# Nanobody variants against a Paenibacillus kinase

Target, a kinase from Paenibacillus: MNDTFEVGSLVMAEYKTGIYTGEVVEHSPSGKLAVKILAVVKHPTQGDLHHPMDPDVPFFHQRRALAYQEIALMPRHTIKPFSGSVQDYRASLEKSLQAEMNKLRQTVQWAERSLQELEQLQKDYAVLK

Starting nanobody, numbered sequentially: QVQLVESGGGVVQPGRSLRLSCAASGFTFRFYEMGWYRQAPGKQRELVASIYSSGGYANYADSVKGRFTISRDNSKNTMYLQMNSLKPEDTAVYYCATDDYGDSDDVDYWGQGTQVTVSS

Predicted complex (target, then binder):
Amino acid sequence: MNDTFEVGSLVMAEYKTGIYTGEVVEHSPSGKLAVKILAVVKHPTQGDLHHPMDPDVPFFHQRRALAYQEIALMPRHTIKPFSGSVQDYRASLEKSLQAEMNKLRQTVQWAERSLQELEQLQKDYAVLK
Amino acid sequence: QVQLVESGGGVVQPGRSLRLSCAASGFTFRFYEMGWYRQAPGKQRELVASIYSSGGYANYADSVKGRFTISRDNSKNTMYLQMNSLKPEDTAVYYCATDDYGDSDDVDYWGQGTQVTVSS
Repeated sequence: MNDTFEVGSLVMAEYKTGIYTGEVVEHSPSGKLAVKILAVVKHPTQGDLHHPMDPDVPFFHQRRALAYQEIALMPRHTIKPFSGSVQDYRASLEKSLQAEMNKLRQTVQWAERSLQELEQLQKDYAVLK
Repeated sequence: QVQLVESGGGVVQPGRSLRLSCAASGFTFRFYEMGWYRQAPGKQRELVASIYSSGGYANYADSVKGRFTISRDNSKNTMYLQMNSLKPEDTAVYYCATDDYGDSDDVDYWGQGTQVTVSS
């Protein structure tokens, strides 16, 4: 069956880097689908999405997850059918937030360790002839 | 047809306030995250503030935090920007837009703009 995503269909969709399960409630004339949020699969990324990993931007966006039953327009190309069980919203929000925080903590630890090695190499290079 | 019409611009002295309005028509306003952009002479257009479609949650550029407040009334299809403690640096054309920050080149619609001039 083609993916027409009729009103009432359960979907998984992306909105500004966040991934959600939700229910289609309207087809927009622009071709986007209005989706009512039921659960958070992936918490959205923080900062300026045009300058990833750059902390020094004029607008560092704090990006909240869409709220329970909030309606947002989802680009059609990000929408997939969803046939599983919809998780409890509050539980899904906490789980997805913790997953995003843990990912960032690992990146910070890796960066700190990598910098320590470069600082030692800087000392080593200073004695080269 | 889709329209975004800004109003409320003008010339004011530093330290004064202005309130901008954006009247929307031709689309389902309550589904869109919205934003105010500004463009000063010789500069790139920049996002000033944005507000979620359901209301209440907003983000601001560092240069305007604490001075500007974005709001919306979905029953009137209208967005607002309250600009307090205006500075000469705030002088620009202010644009209402649908805010799709993740894909800035995909702003669905822009208003025509309203001029704000802050001068002594």

All structures and binding outcomes below are computed predictions, not measurements.

## 1. N59V+Y101F

Binder N59 (CDR2) lies against target F59, H61 and Q62 and hydrogen-bonds to the Q62 backbone; binder Y101 (CDR3) contacts target H61 and R63. Relative to the parent sequence, N59V+Y101F weakens the predicted association and is dropped. No reliable pose emerges. Valine's side chain cannot hydrogen-bond, a possible cause, but the edits are not separated.

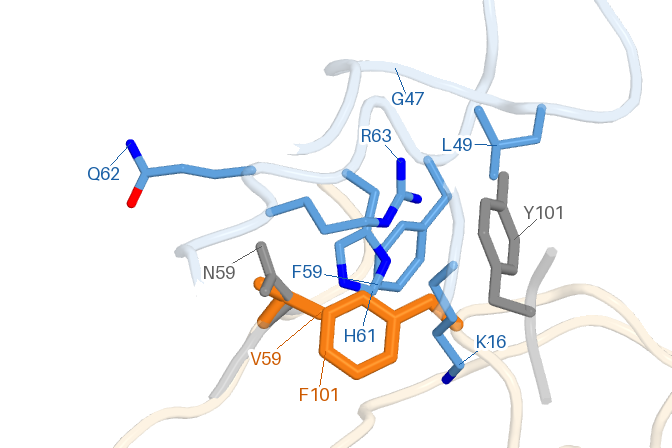
N59V+Y101F overlaid on the parent pose near target F59, H61, Q62 and R63, with old side chains gray, new ones orange and target residues blue. Each close-up shows one of several predicted models, with close polar atoms joined by dashes; only those that persist from model to model count as bonds in the text.

## 2. Y57F

Binder Y57 (CDR2) rests against target Q62 and R64, hydrogen-bonding to Q62. Under Y57F, the modelled interface is about as strong as before, and the parent sequence stays. Phenylalanine keeps the packing without the bond, while binder Y101 gains a hydrogen bond to the target K16 backbone. The hydroxyl seems dispensable.

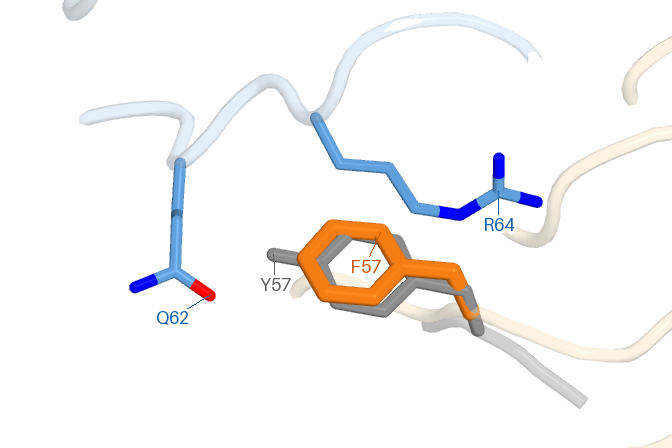
Y57F beside target Q62 and R64.

## 3. G56D

Binder G56 (CDR2) has no consistent target contact. With G56D in place, the binder is predicted to outbind the parent sequence, and the edit is kept. The aspartate forms a salt bridge with target R64, and binder T28 gains a hydrogen bond to target E26. Pairing the arginine's positive charge probably explains the gain.

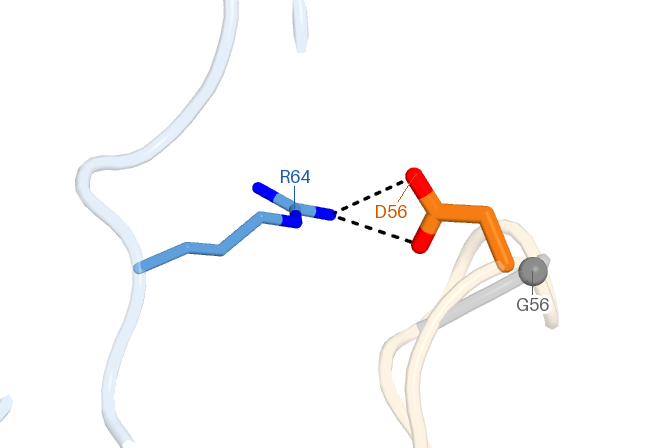
G56D beside target R64.

## 4. F31W+Y32F+Y52W+N59I

In CDR1, F31 contacts target E26, A34, I71 and L73, and Y32 contacts target L73. In CDR2, Y52 and N59 hydrogen-bond to the target backbone at R64 and Q62, respectively. Predicted binding worsens greatly, and the variant is discarded. Its placement is uncertain; bulky tryptophans or lost backbone bonds could be responsible.

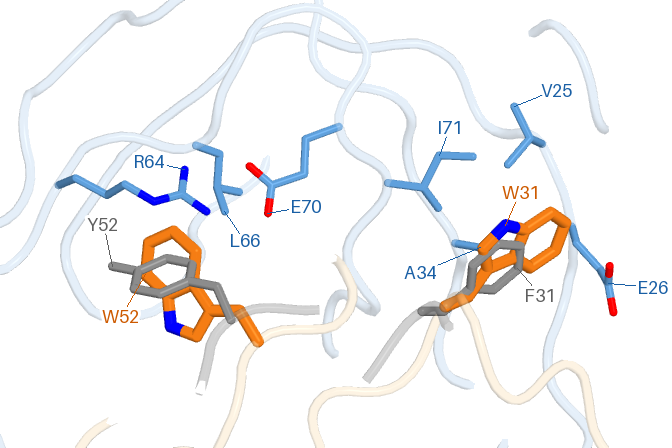
F31W and Y52W among target A34, R64, L66 and I71.

## 5. Y57L

Binder Y57 now contacts and hydrogen-bonds to target Q62. Relative to the parent sequence, Y57L strengthens the computed association and is carried forward. Leucine lies against target R64, and binder S53 gains a hydrogen bond to target E70. Since phenylalanine makes little difference, a smaller, branched side chain may fit the arginine's hydrocarbon stem better than a ring.

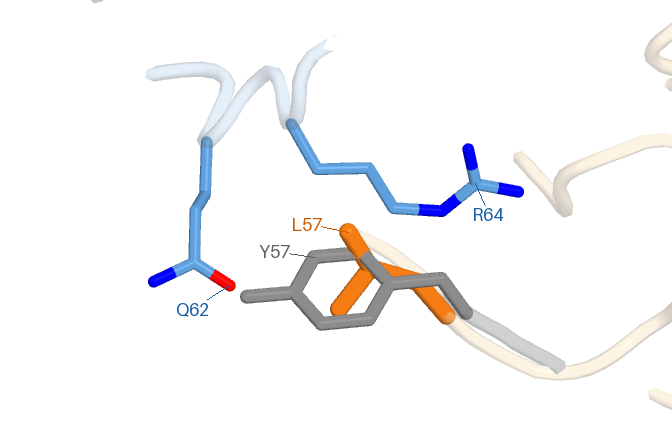
Y57L beside target Q62 and R64.

## 6. E33F+D56E+L57D+D103T

Binder E33 (CDR1) hydrogen-bonds to target Y15 and salt-bridges target K16. Binder D56 and L57 engage target R64, while D103 (CDR3) hydrogen-bonds to target H50. Under these edits, the predicted interface becomes far weaker, and none is kept. No dependable pose is available, though losing the charge opposite K16 plausibly contributes.

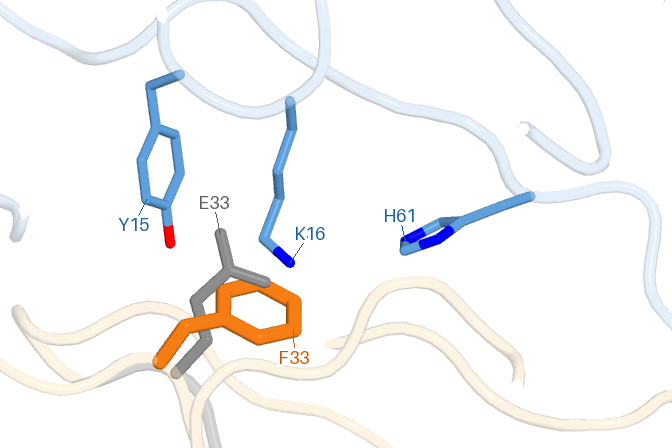
E33F near target Y15, K16 and H61.

## 7. G26L+G102A

Binder G26 (CDR1) grazes target P29, and G102 (CDR3) grazes target H61. With both edits, the binder is expected to outbind the parent sequence and replaces it. L26 finds no lasting partner, A102 only brushes target D48 and H61, and binder D99 and Y101 lose a salt bridge and a hydrogen bond, respectively, to target K16. These contacts do not explain the gain.

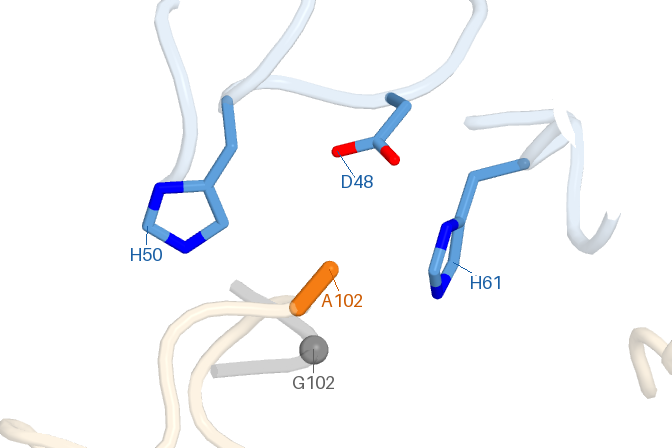
G102A near target D48, H50 and H61.

## 8. Y52E

Binder Y52 leans on target R64 and hydrogen-bonds to its backbone. With Y52E, predicted binding worsens sharply, so tyrosine stays. The variant cannot be placed reliably. Glutamate could in principle pair with arginine, but this position probably depends on the ring's packing and reach.

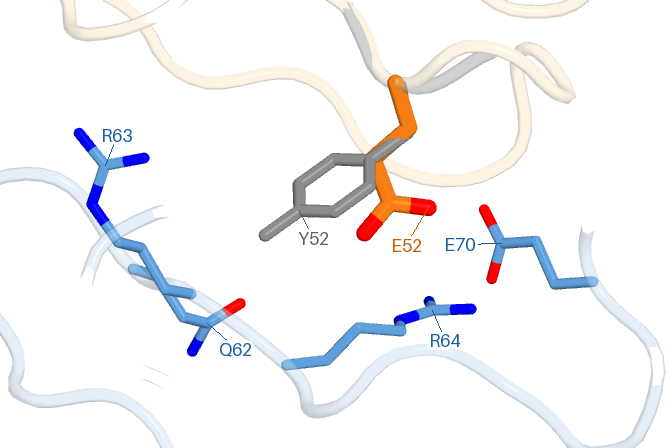
Y52E near target Q62, R63, R64 and E70.

## 9. E33D+S54R+D100N+Y101N

Binder E33 engages target Y15 and K16, and S54 (CDR2) skims target R64. In CDR3, D100 salt-bridges target K32 and Y101 contacts target K16. Relative to the parent sequence, the combination strengthens the predicted association and is adopted.

D33 preserves the glutamate's interactions and R54 packs against target E70, while both asparagines make only glancing contacts and binder S53 loses its bond to E70. Arginine beside an acidic residue may help, but no edit is isolated here.

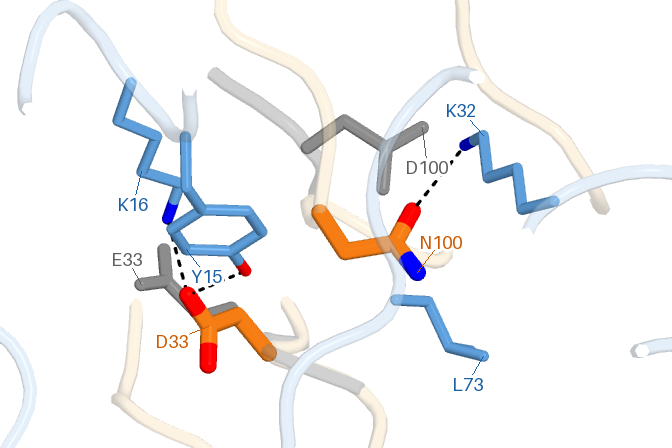
E33D and D100N among target Y15, K16, K32 and L73.

## 10. R54N

Binder R54 lies against target E70. Under R54N, the modelled interface becomes much weaker, and arginine is retained. Asparagine scarcely reaches target R64 and E70, although binder F31 regains contact with target E26. Arginine's length, and perhaps its charge, seems important here.

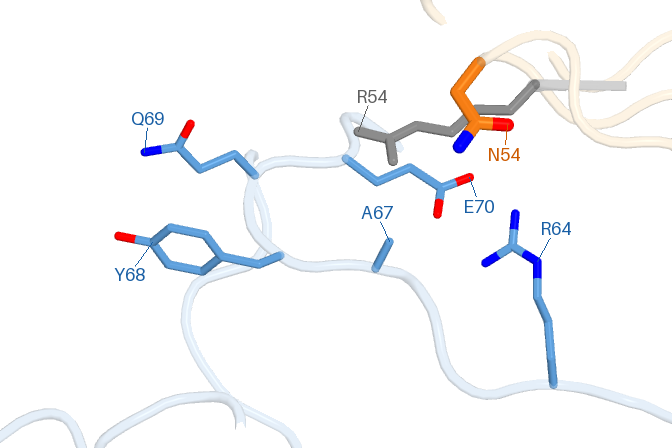
R54N near target R64, Q69 and E70.

## 11. R30I+N101F+V107W+D108A

Binder R30 (CDR1) and V107 (CDR3) lack stable target contacts; N101 brushes target K16, K32 and P75; and D108 (CDR3) salt-bridges target K32. With these edits, the binder is predicted to fall far short of the parent sequence, which stays. The pose is unresolved. Losing the salt bridge or adding bulk to CDR3 might be responsible.

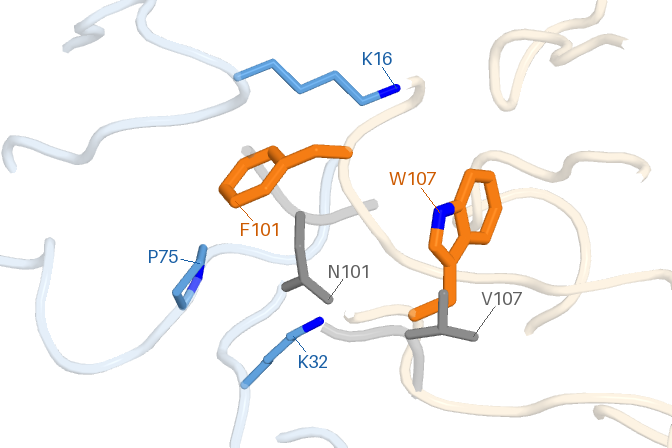
N101F and V107W overlaid on the parent pose near target K16, K32 and P75.

## 12. F31D+D56K+A102L+D103S

Binder F31 covers target A34, I71 and L73, while binder D56, A102 and D103 meet target R64, K16 and H50, respectively. Computed binding deteriorates greatly, and the edits are dropped. There is no trustworthy pose, but a charge on the hydrophobic patch and a lysine facing R64 are both plausible liabilities.

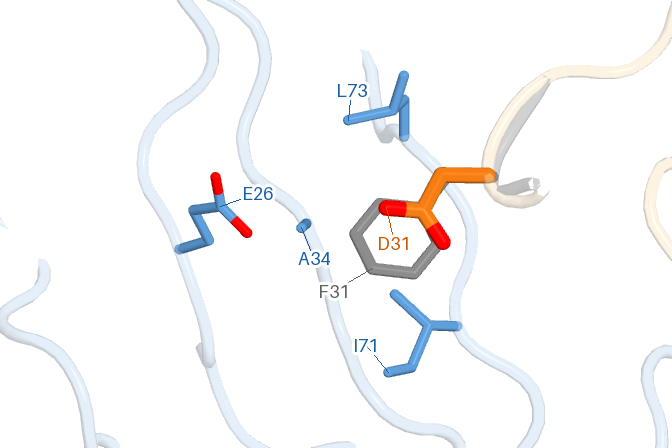
F31D overlaid on the parent pose near target E26, A34, I71 and L73.

## 13. N59I

Binder N59 contacts target F59, H61 and Q62 and bonds to the Q62 backbone. Relative to the parent sequence, N59I greatly weakens the predicted association and is rejected. The pose shifts, leaving isoleucine against target H61 alone. Binder D33 and L47 lose packing with target Y15 and F59, respectively, and binder Y52 loses its bond to the target backbone. Asparagine probably anchors the binder's orientation, consistent with variants 1 and 4.

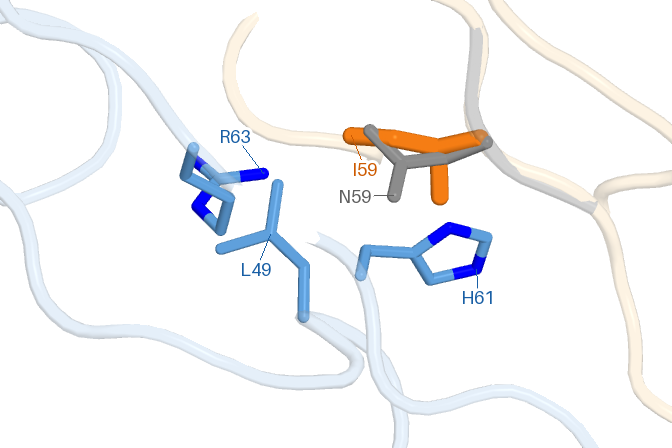
N59I near target L49, H61 and R63, with the old binder overlaid on the new pose.

## 14. D33E+R54G+D56G+N101Y

Binder D33 engages target Y15 and K16, R54 meets target E70, D56 pairs with target R64, and N101 makes only light contacts. Under these edits, the predicted interface becomes far weaker, and the parent sequence stands. E33 keeps the polar bonds, Y101 contacts target K16 and binder Y52 gains target L66, but the glycines contribute almost no contact. Their missing side chains likely explain the loss, given variants 3 and 10.

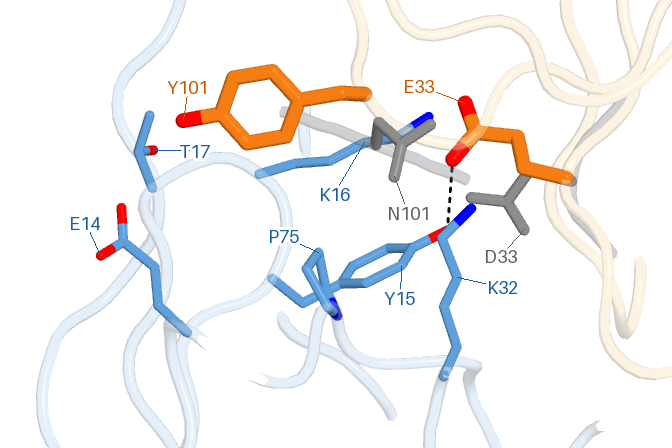
D33E and N101Y near target Y15, K16, K32 and P75.

## 15. D99E

Binder D99 (CDR3) holds target K16 through a salt bridge and a hydrogen bond from its own backbone. With D99E in place, the binder is predicted to roughly match the parent sequence, which is retained. Glutamate keeps the salt bridge, but the backbone bond and binder A102's packing against K16 disappear. Charge may matter more here than exact length.

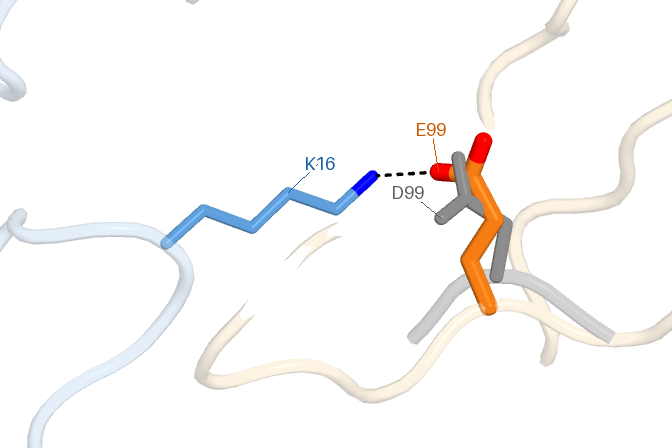
D99E beside target K16.

## Resulting design and target preferences

The best design carries G26L+E33D+S54R+G56D+Y57L+D100N+Y101N+G102A. It is predicted to bind far better than the starting nanobody, with a confidently modelled interface.

Final sequence: QVQLVESGGGVVQPGRSLRLSCAASLFTFRFYDMGWYRQAPGKQRELVASIYSRGDLANYADSVKGRFTISRDNSKNTMYLQMNSLKPEDTAVYYCATDNNADSDDVDYWGQGTQVTVSS

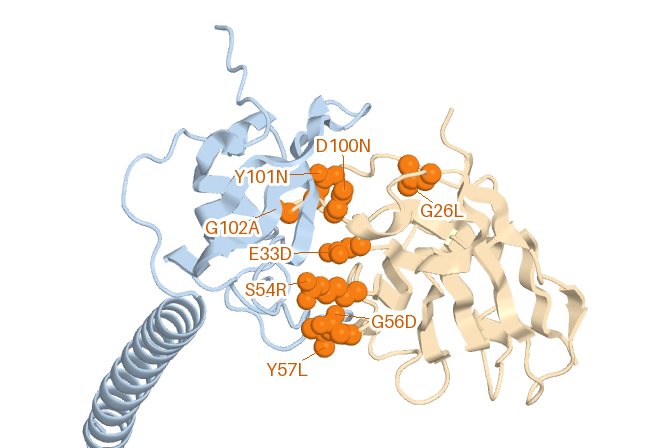
The final complex, with the target pale blue, the binder pale orange and side chains differing from the start shown as orange spheres.

The clearest evidence concerns CDR2. The predictions favor tyrosine at binder position 52 and asparagine at 59, both bonding to the target backbone, along with arginine at 54 against target E70, and aspartate at 56 and leucine at 57 around target R64. They disfavor glutamate at 52, shortening R54 and branched hydrophobic residues at 59.

Elsewhere, support comes mainly from contacts and combined edits. The predictions favor phenylalanine at binder position 31 over target A34, I71 and L73, and acidic side chains at 33 and 99 for target K16, at 103 for target H50 and at 108 for target K32. Variants that put a charge on the hydrophobic patch or remove the acid at 33, 103 or 108 fare poorly, although those edits are never tested alone.